Design review: a minibinder against an archease domain protein

A loop proline marks this site, flanked in the interface by phenylalanines and leucines, with charged residues nearby. The target is an archease domain-containing protein from unclassified Candidatus Omnitrophota, possibly one domain of it, and the binder is a 64-residue helical minibinder. All structures and binding effects here are model predictions, and experiments might show otherwise.

Target sequence: MASRGYETFDHTADIGIRAWGGEFSEVFEEAAKALFSVIVDLETVTPRKQRSLEVSRDSGEELFLAWLKELLYVFDTERLVLCEFKVLDLSPTKLTAEVRGEPLDNKKHGLGREVKAVTHHQFKLVRDSSRYMAEVILDI

Starting binder: MTLEEARAEAVRRQEALRKLVPPEDRRRFESAFFAAYVEAEAAGAPELFERFFEEEERKVREKQ

Predicted complex (target, then binder):
Amino acid sequence: MASRGYETFDHTADIGIRAWGGEFSEVFEEAAKALFSVIVDLETVTPRKQRSLEVSRDSGEELFLAWLKELLYVFDTERLVLCEFKVLDLSPTKLTAEVRGEPLDNKKHGLGREVKAVTHHQFKLVRDSSRYMAEVILDI
Amino acid sequence: MTLEEARAEAVRRQEALRKLVPPEDRRRFESAFFAAYVEAEAAGAPELFERFFEEEERKVREKQ
């Protein structure tokens, strides 16, 4: 059993993602990987371009969802597929991170599914046994 | 003290303590506080903030 990781699961006509870790910074990082694993075959992405991100919200739940929404926005607007995520600073109201990936290349990258939105539906951000965990439903 | 008041106080106290945490430990410290925040909310148990601070303040003192 990995100490941190992610997986996807079916949820009606949509896809859920689940991420876990021994620290919440790892949960944020693994959830970002999970999101992009739906969008692209992560093994095809080279982490050669870096983006710095800063996100602020009023609560930890809102911050987590905003983190994923911002990453999706970067993909949608900049056509940058991301594969590495490093949370640098984290509080319940603010995070800073460095993320890495490269411009989308349809011949190189195995595209998965279109993600239309990160939703609040059945959202969880909790302790699960000996680790922390998040679940999020993606609108595809 | 209400859970909301305890949360607000905990955020302020965490910000102050973070300045004393060595840079190499700040990621762990911040993640641990986020966890206490989530757990205190889920359990309705503001005493979890005090447990967090007792442990982390002890670590800071011991490094001095």

The proline is the target's P92, and the binder's second helix initially lays F33, F34 and Y37 against it. Every mutation is in the binder, and each candidate is made from and compared with the parent, the best design so far.

Bottom line on F34A: poorer predicted binding. In the parent, F34 reaches from the second helix to the target's F24, F28, G60, L90, S91, P92 and L125. With alanine, the binder cannot be placed reliably. A methyl group probably leaves most of this largely hydrophobic pocket empty.

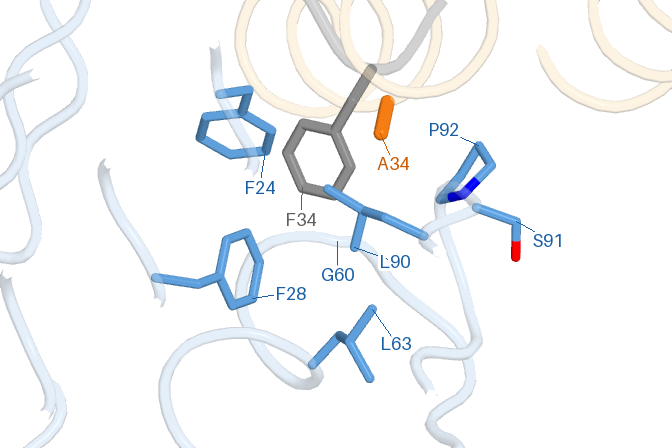
F34A beside target F24, F28, L90 and P92, with the old side chain gray, the new one orange and target residues blue. These views use one predicted model apiece and draw its polar contacts as dashes; some don't hold up in repeat predictions, and the text doesn't count them.

Against the parent, R27E is predicted to underperform. R27, on the same helix, forms a salt bridge with the target's E29 and hydrogen bonds to its S25 and V87 backbone, despite lying near its positive R4 and K86. The candidate has no dependable pose. Glutamate cannot donate those hydrogen bonds and would likely repel the target's E29.

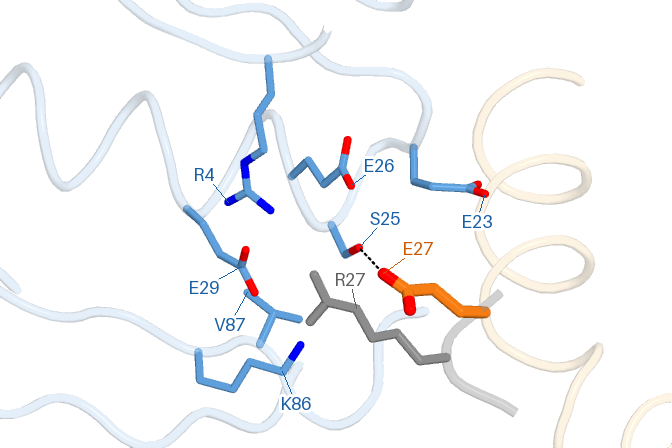
R27E with target S25, E29, K86 and V87.

Predicted binding after F34Q is sharply reduced. The ring's contacts give way to an uncertain placement. Glutamine is longer than alanine, but its polar amide is probably costly to bury among the target's phenylalanines and leucines.

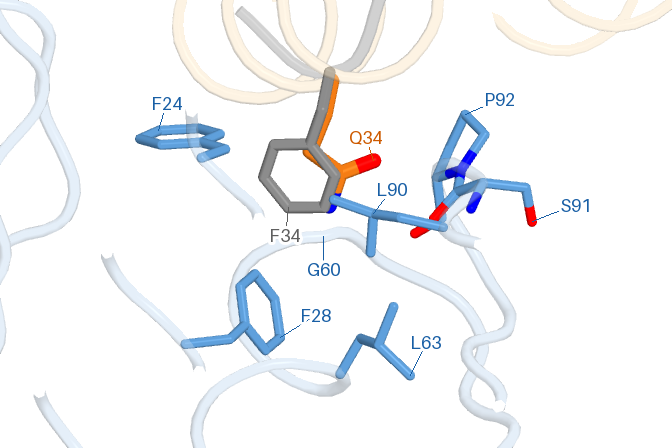
F34Q with target F24, F28, L90 and P92.

The bottom line on Y37R is much poorer predicted binding. Y37, a helical turn beyond F34, rests on the target's P92, and with arginine no clear pose emerges. Aromatic rings stack well on proline, and a flexible, charged chain may be a poor substitute.

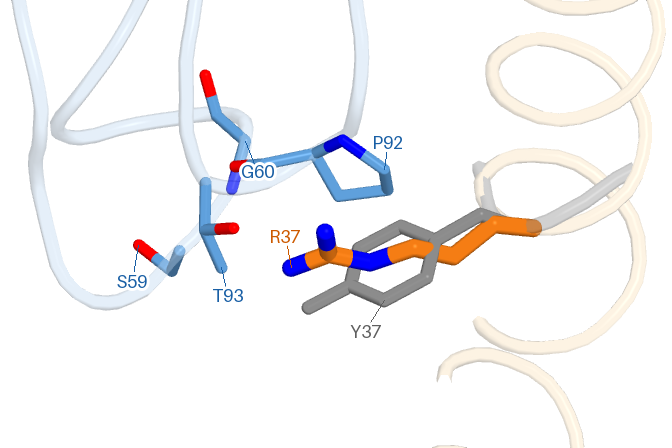
Y37R laid onto the parent's pose, with target S59, G60, P92 and T93.

Q14M is predicted to outperform the parent. On the first helix, Q14 has no lasting contact with the target, whereas methionine lies against the target's S91. Its flexible, nonpolar chain plausibly extends the covered surface beside the proline. This candidate becomes the parent.

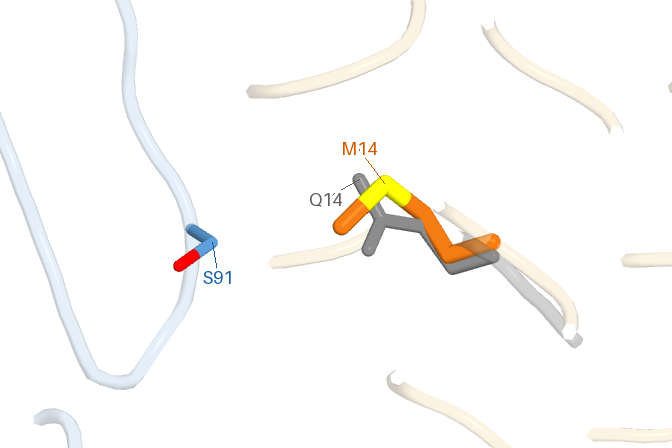
Q14M with target S91.

After L20E, A36V and G44R together, predicted binding improves. The positions lie in the first helix, the second helix and a loop, respectively, and none touches the target steadily before or after. The binder's E30 even loses its packing and backbone hydrogen bond with the target's L90, and F34 loses the target's L125. The contacts do not explain the gain, and no single mutation can be credited. All three carry forward.

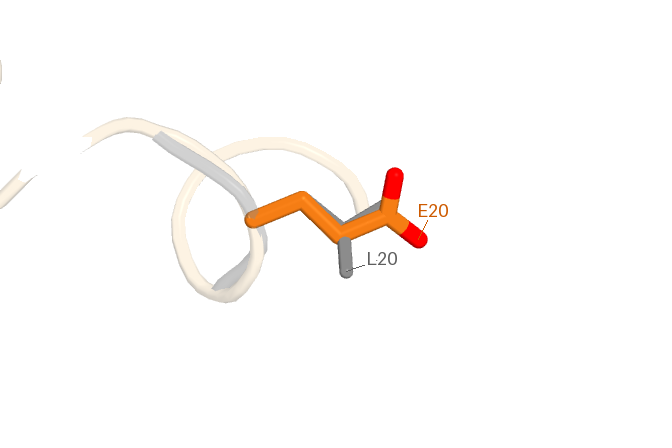
L20E, with the old binder laid onto the new pose and no target residue near enough to draw.

Bottom line on E15Y, R18N and F34H combined: far poorer predicted binding. In the parent's first helix, E15 grazes the target's T93 and R18 pairs with its D89. The candidate cannot be positioned with confidence. Asparagine removes the pairing charge and histidine brings a smaller, polar ring to the pocket, but their effects cannot be separated from each other or from E15Y.

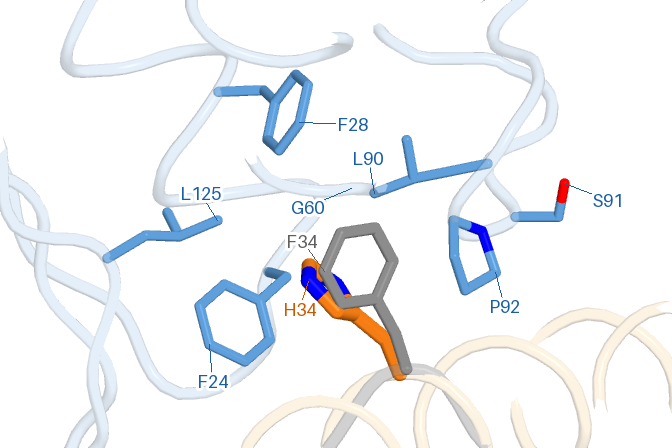
F34H laid onto the parent's pose, with target F24, F28, L90 and P92.

F34M is predicted to fall far behind the parent. Methionine still reaches the target's F24, F28 and P92 but gives up its L90 and S91, and the binder's E39 loses a salt bridge to the target's R127. Hydrophobicity alone seems insufficient here, and the breadth of a flat ring probably matters.

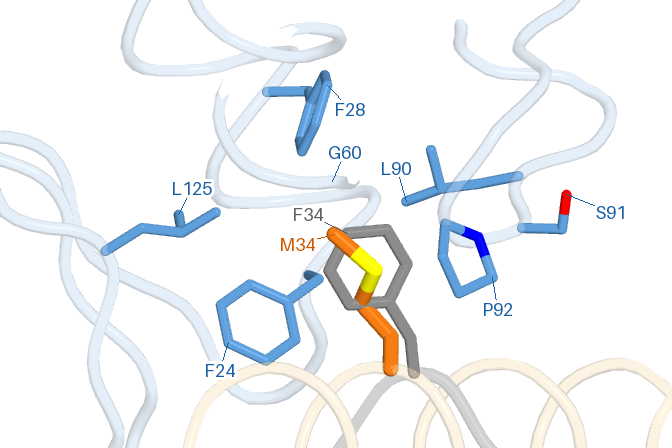
F34M with target F24, F28, L90, S91 and P92.

Predicted binding after V11Y, R27K and Y37F together drops steeply. On the first helix, Y11 keeps valine's packing on the target's P92 and T93 and adds hydrogen bonds to its S91 and T93. K27 merely rests against the target's E23, where arginine has a salt bridge as well as a hydrogen bond to the target's V87 backbone. F37 stays on the proline but, lacking a hydroxyl, loses the hydrogen bond to the target's G60 backbone.

Elsewhere, the binder's F34 gains packing, while its R7 loses a salt bridge to the target's E61 and its S31 trades one hydrogen bond for another. The losses appear to outweigh the gains, though no one mutation can be blamed.

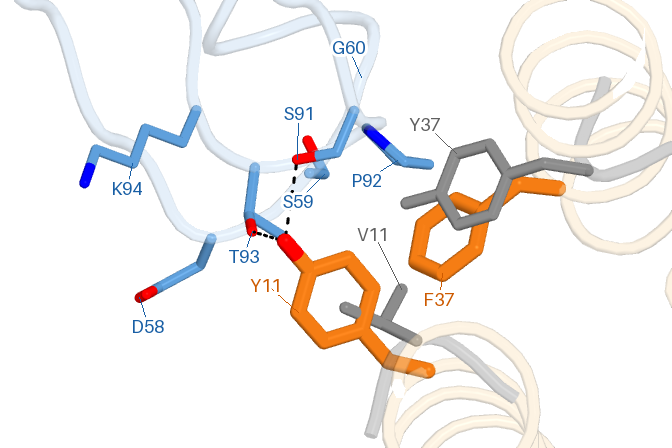
Y37F and V11Y with target G60, S91, P92 and T93.

For E39D, the bottom line is essentially unchanged predicted binding. Either acid at this second-helix position forms the salt bridge with the target's R127, whose long side chain can presumably accommodate a shorter partner. The parent keeps E39.

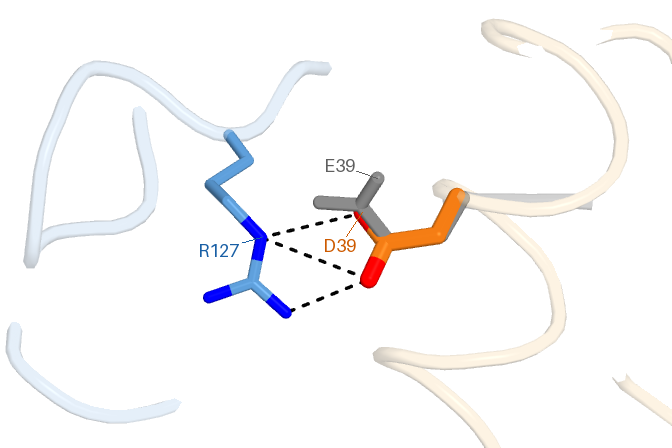
E39D with target R127.

Set against the parent, F34V is predicted to underperform badly. The packing across the pocket is replaced by an unresolved pose. Valine is nonpolar, but likely too short to stretch from the target's F24 and F28 to its P92.

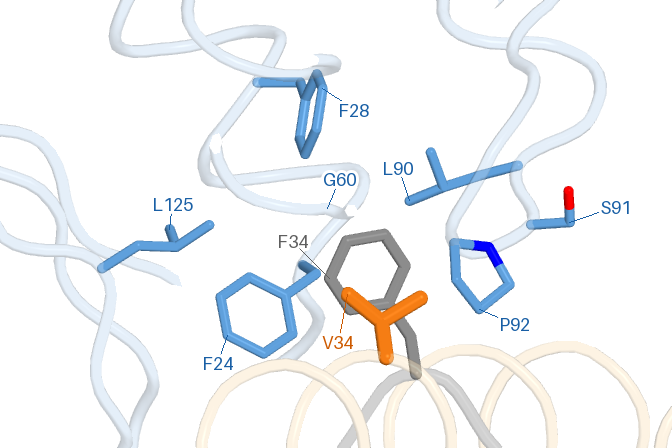
F34V with target F24, F28, L90 and P92.

Binding after V11E is predicted to be much weaker. Valine sits on the target's P92 and T93, while glutamate only brushes the threonine. The binder's F34 and A35 gain packing, but its R7, S31 and Y37 lose their polar links to the target's E61, E23 and G60. A charged group seems ill suited to this small patch, and the disturbance appears to spread.

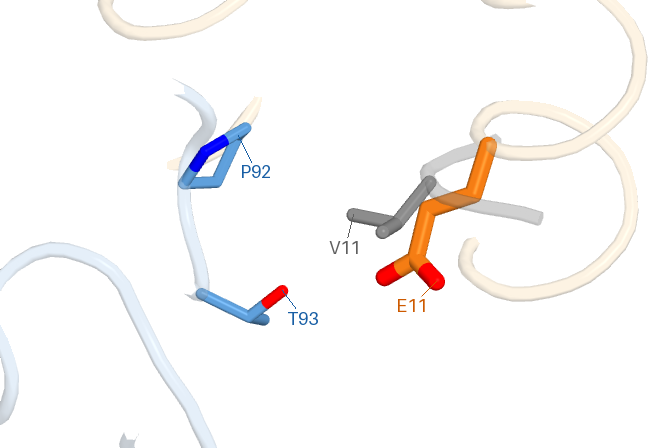
V11E with target P92 and T93.

Bottom line on E39A: poorer predicted binding. Alanine has no stable target contact, so the salt bridge to the target's R127 disappears. The binder's V11 also leaves the target's T93, and extra packing by F34 does not compensate. Taken with E39D, this suggests that charge matters more than length here.

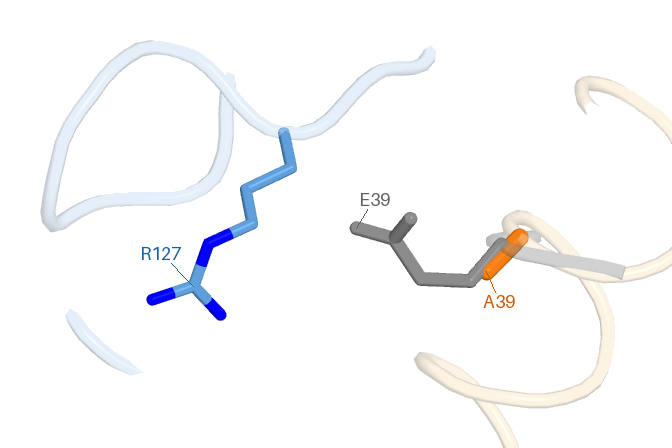
E39A with target R127.

F33S is predicted to roughly match the parent. F33, in the second helix, lies against the target's P92, which serine hardly reaches. Meanwhile the binder's M14 picks up the proline, and its E30 gains packing on the target's D89 and a hydrogen bond to the target's L90 backbone. These contacts may offset the missing ring. The parent keeps F33.

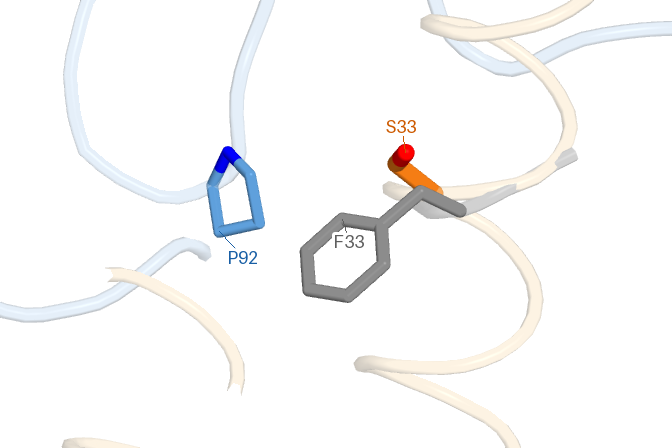
F33S with target P92.

Predicted binding after E41Q improves. E41, further along the second helix, has no persistent target contact, and glutamine just grazes the target's E61. The binder's F34 also regains the target's L125. So light a touch explains little, but removing a negative charge near a target glutamate may ease repulsion. This candidate becomes the parent.

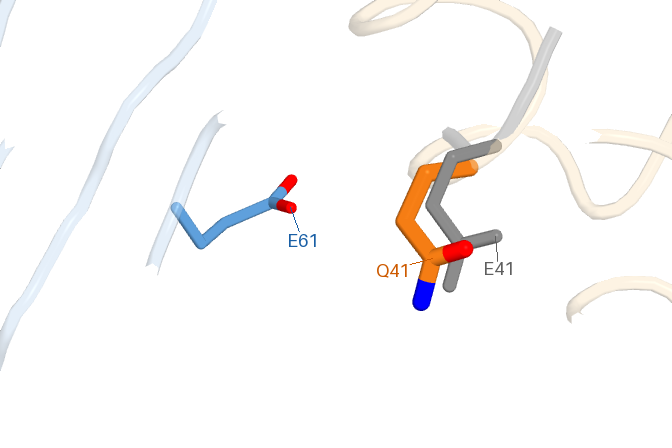
E41Q with target E61.

The bottom line on V11L is far poorer predicted binding. Leucine packs on the target's P92 and T93 just as valine does, yet the binder's Y37 loses its packing and hydrogen bond at the target's G60, and R27 loses its hydrogen bond to the target's S25. The larger side chain may nudge the binder out of position.

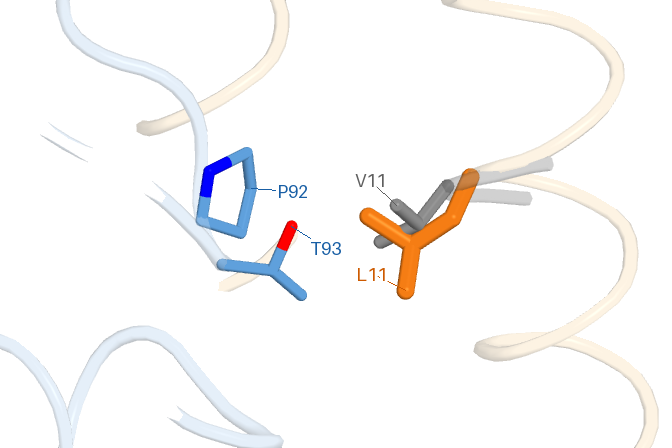
V11L with target P92 and T93.

The best design overall carries Q14M, L20E, A36V, G44R and E41Q. It is predicted to bind far better than the starting binder, and its modelled interface is confident.

Final binder: MTLEEARAEAVRRMEALRKEVPPEDRRRFESAFFAVYVEAQAARAPELFERFFEEEERKVREKQ

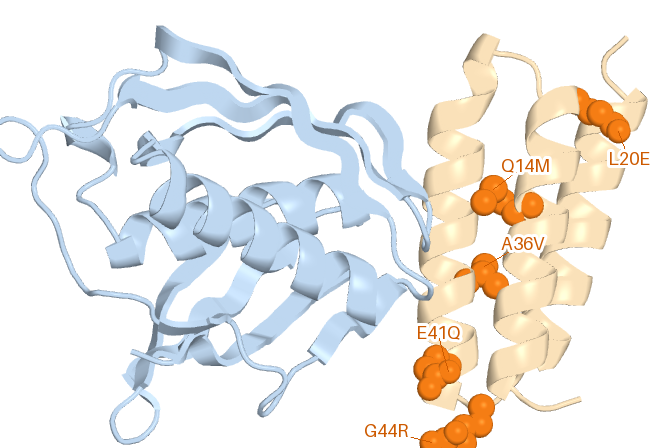
The final complex, with the target pale blue, the binder pale orange and the side chains that differ from the start shown as orange spheres.

For this target, the predictions favor a phenylalanine at binder position 34, spanning the pocket formed by the target's F24, F28, L90, S91, P92 and L125. Small, polar and flexible replacements all fare worse. Beside the target's proline, they favor a compact valine at binder position 11 and a tyrosine at 37, which can both cover the proline and hydrogen bond to the target's G60 backbone. The binder's V38 adds hydrophobic packing on the target's F24, L125 and V126 but is never varied, while the ring at binder position 33 appears dispensable.

Around this core, the predictions favor arginine at binder position 27, facing the target's E23 and S25, and either acid at 39, facing the target's R127. Methionine at 14 and a neutral glutamine at 41 are also preferred over the starting residues. The binder's R7 and S31 supply further, untested links to the target's E61 and E23. The changes to avoid, on these predictions, are losing the ring at 34, adding bulk or charge at 11, placing arginine at 37, reversing the charge at 27 and removing it at 39.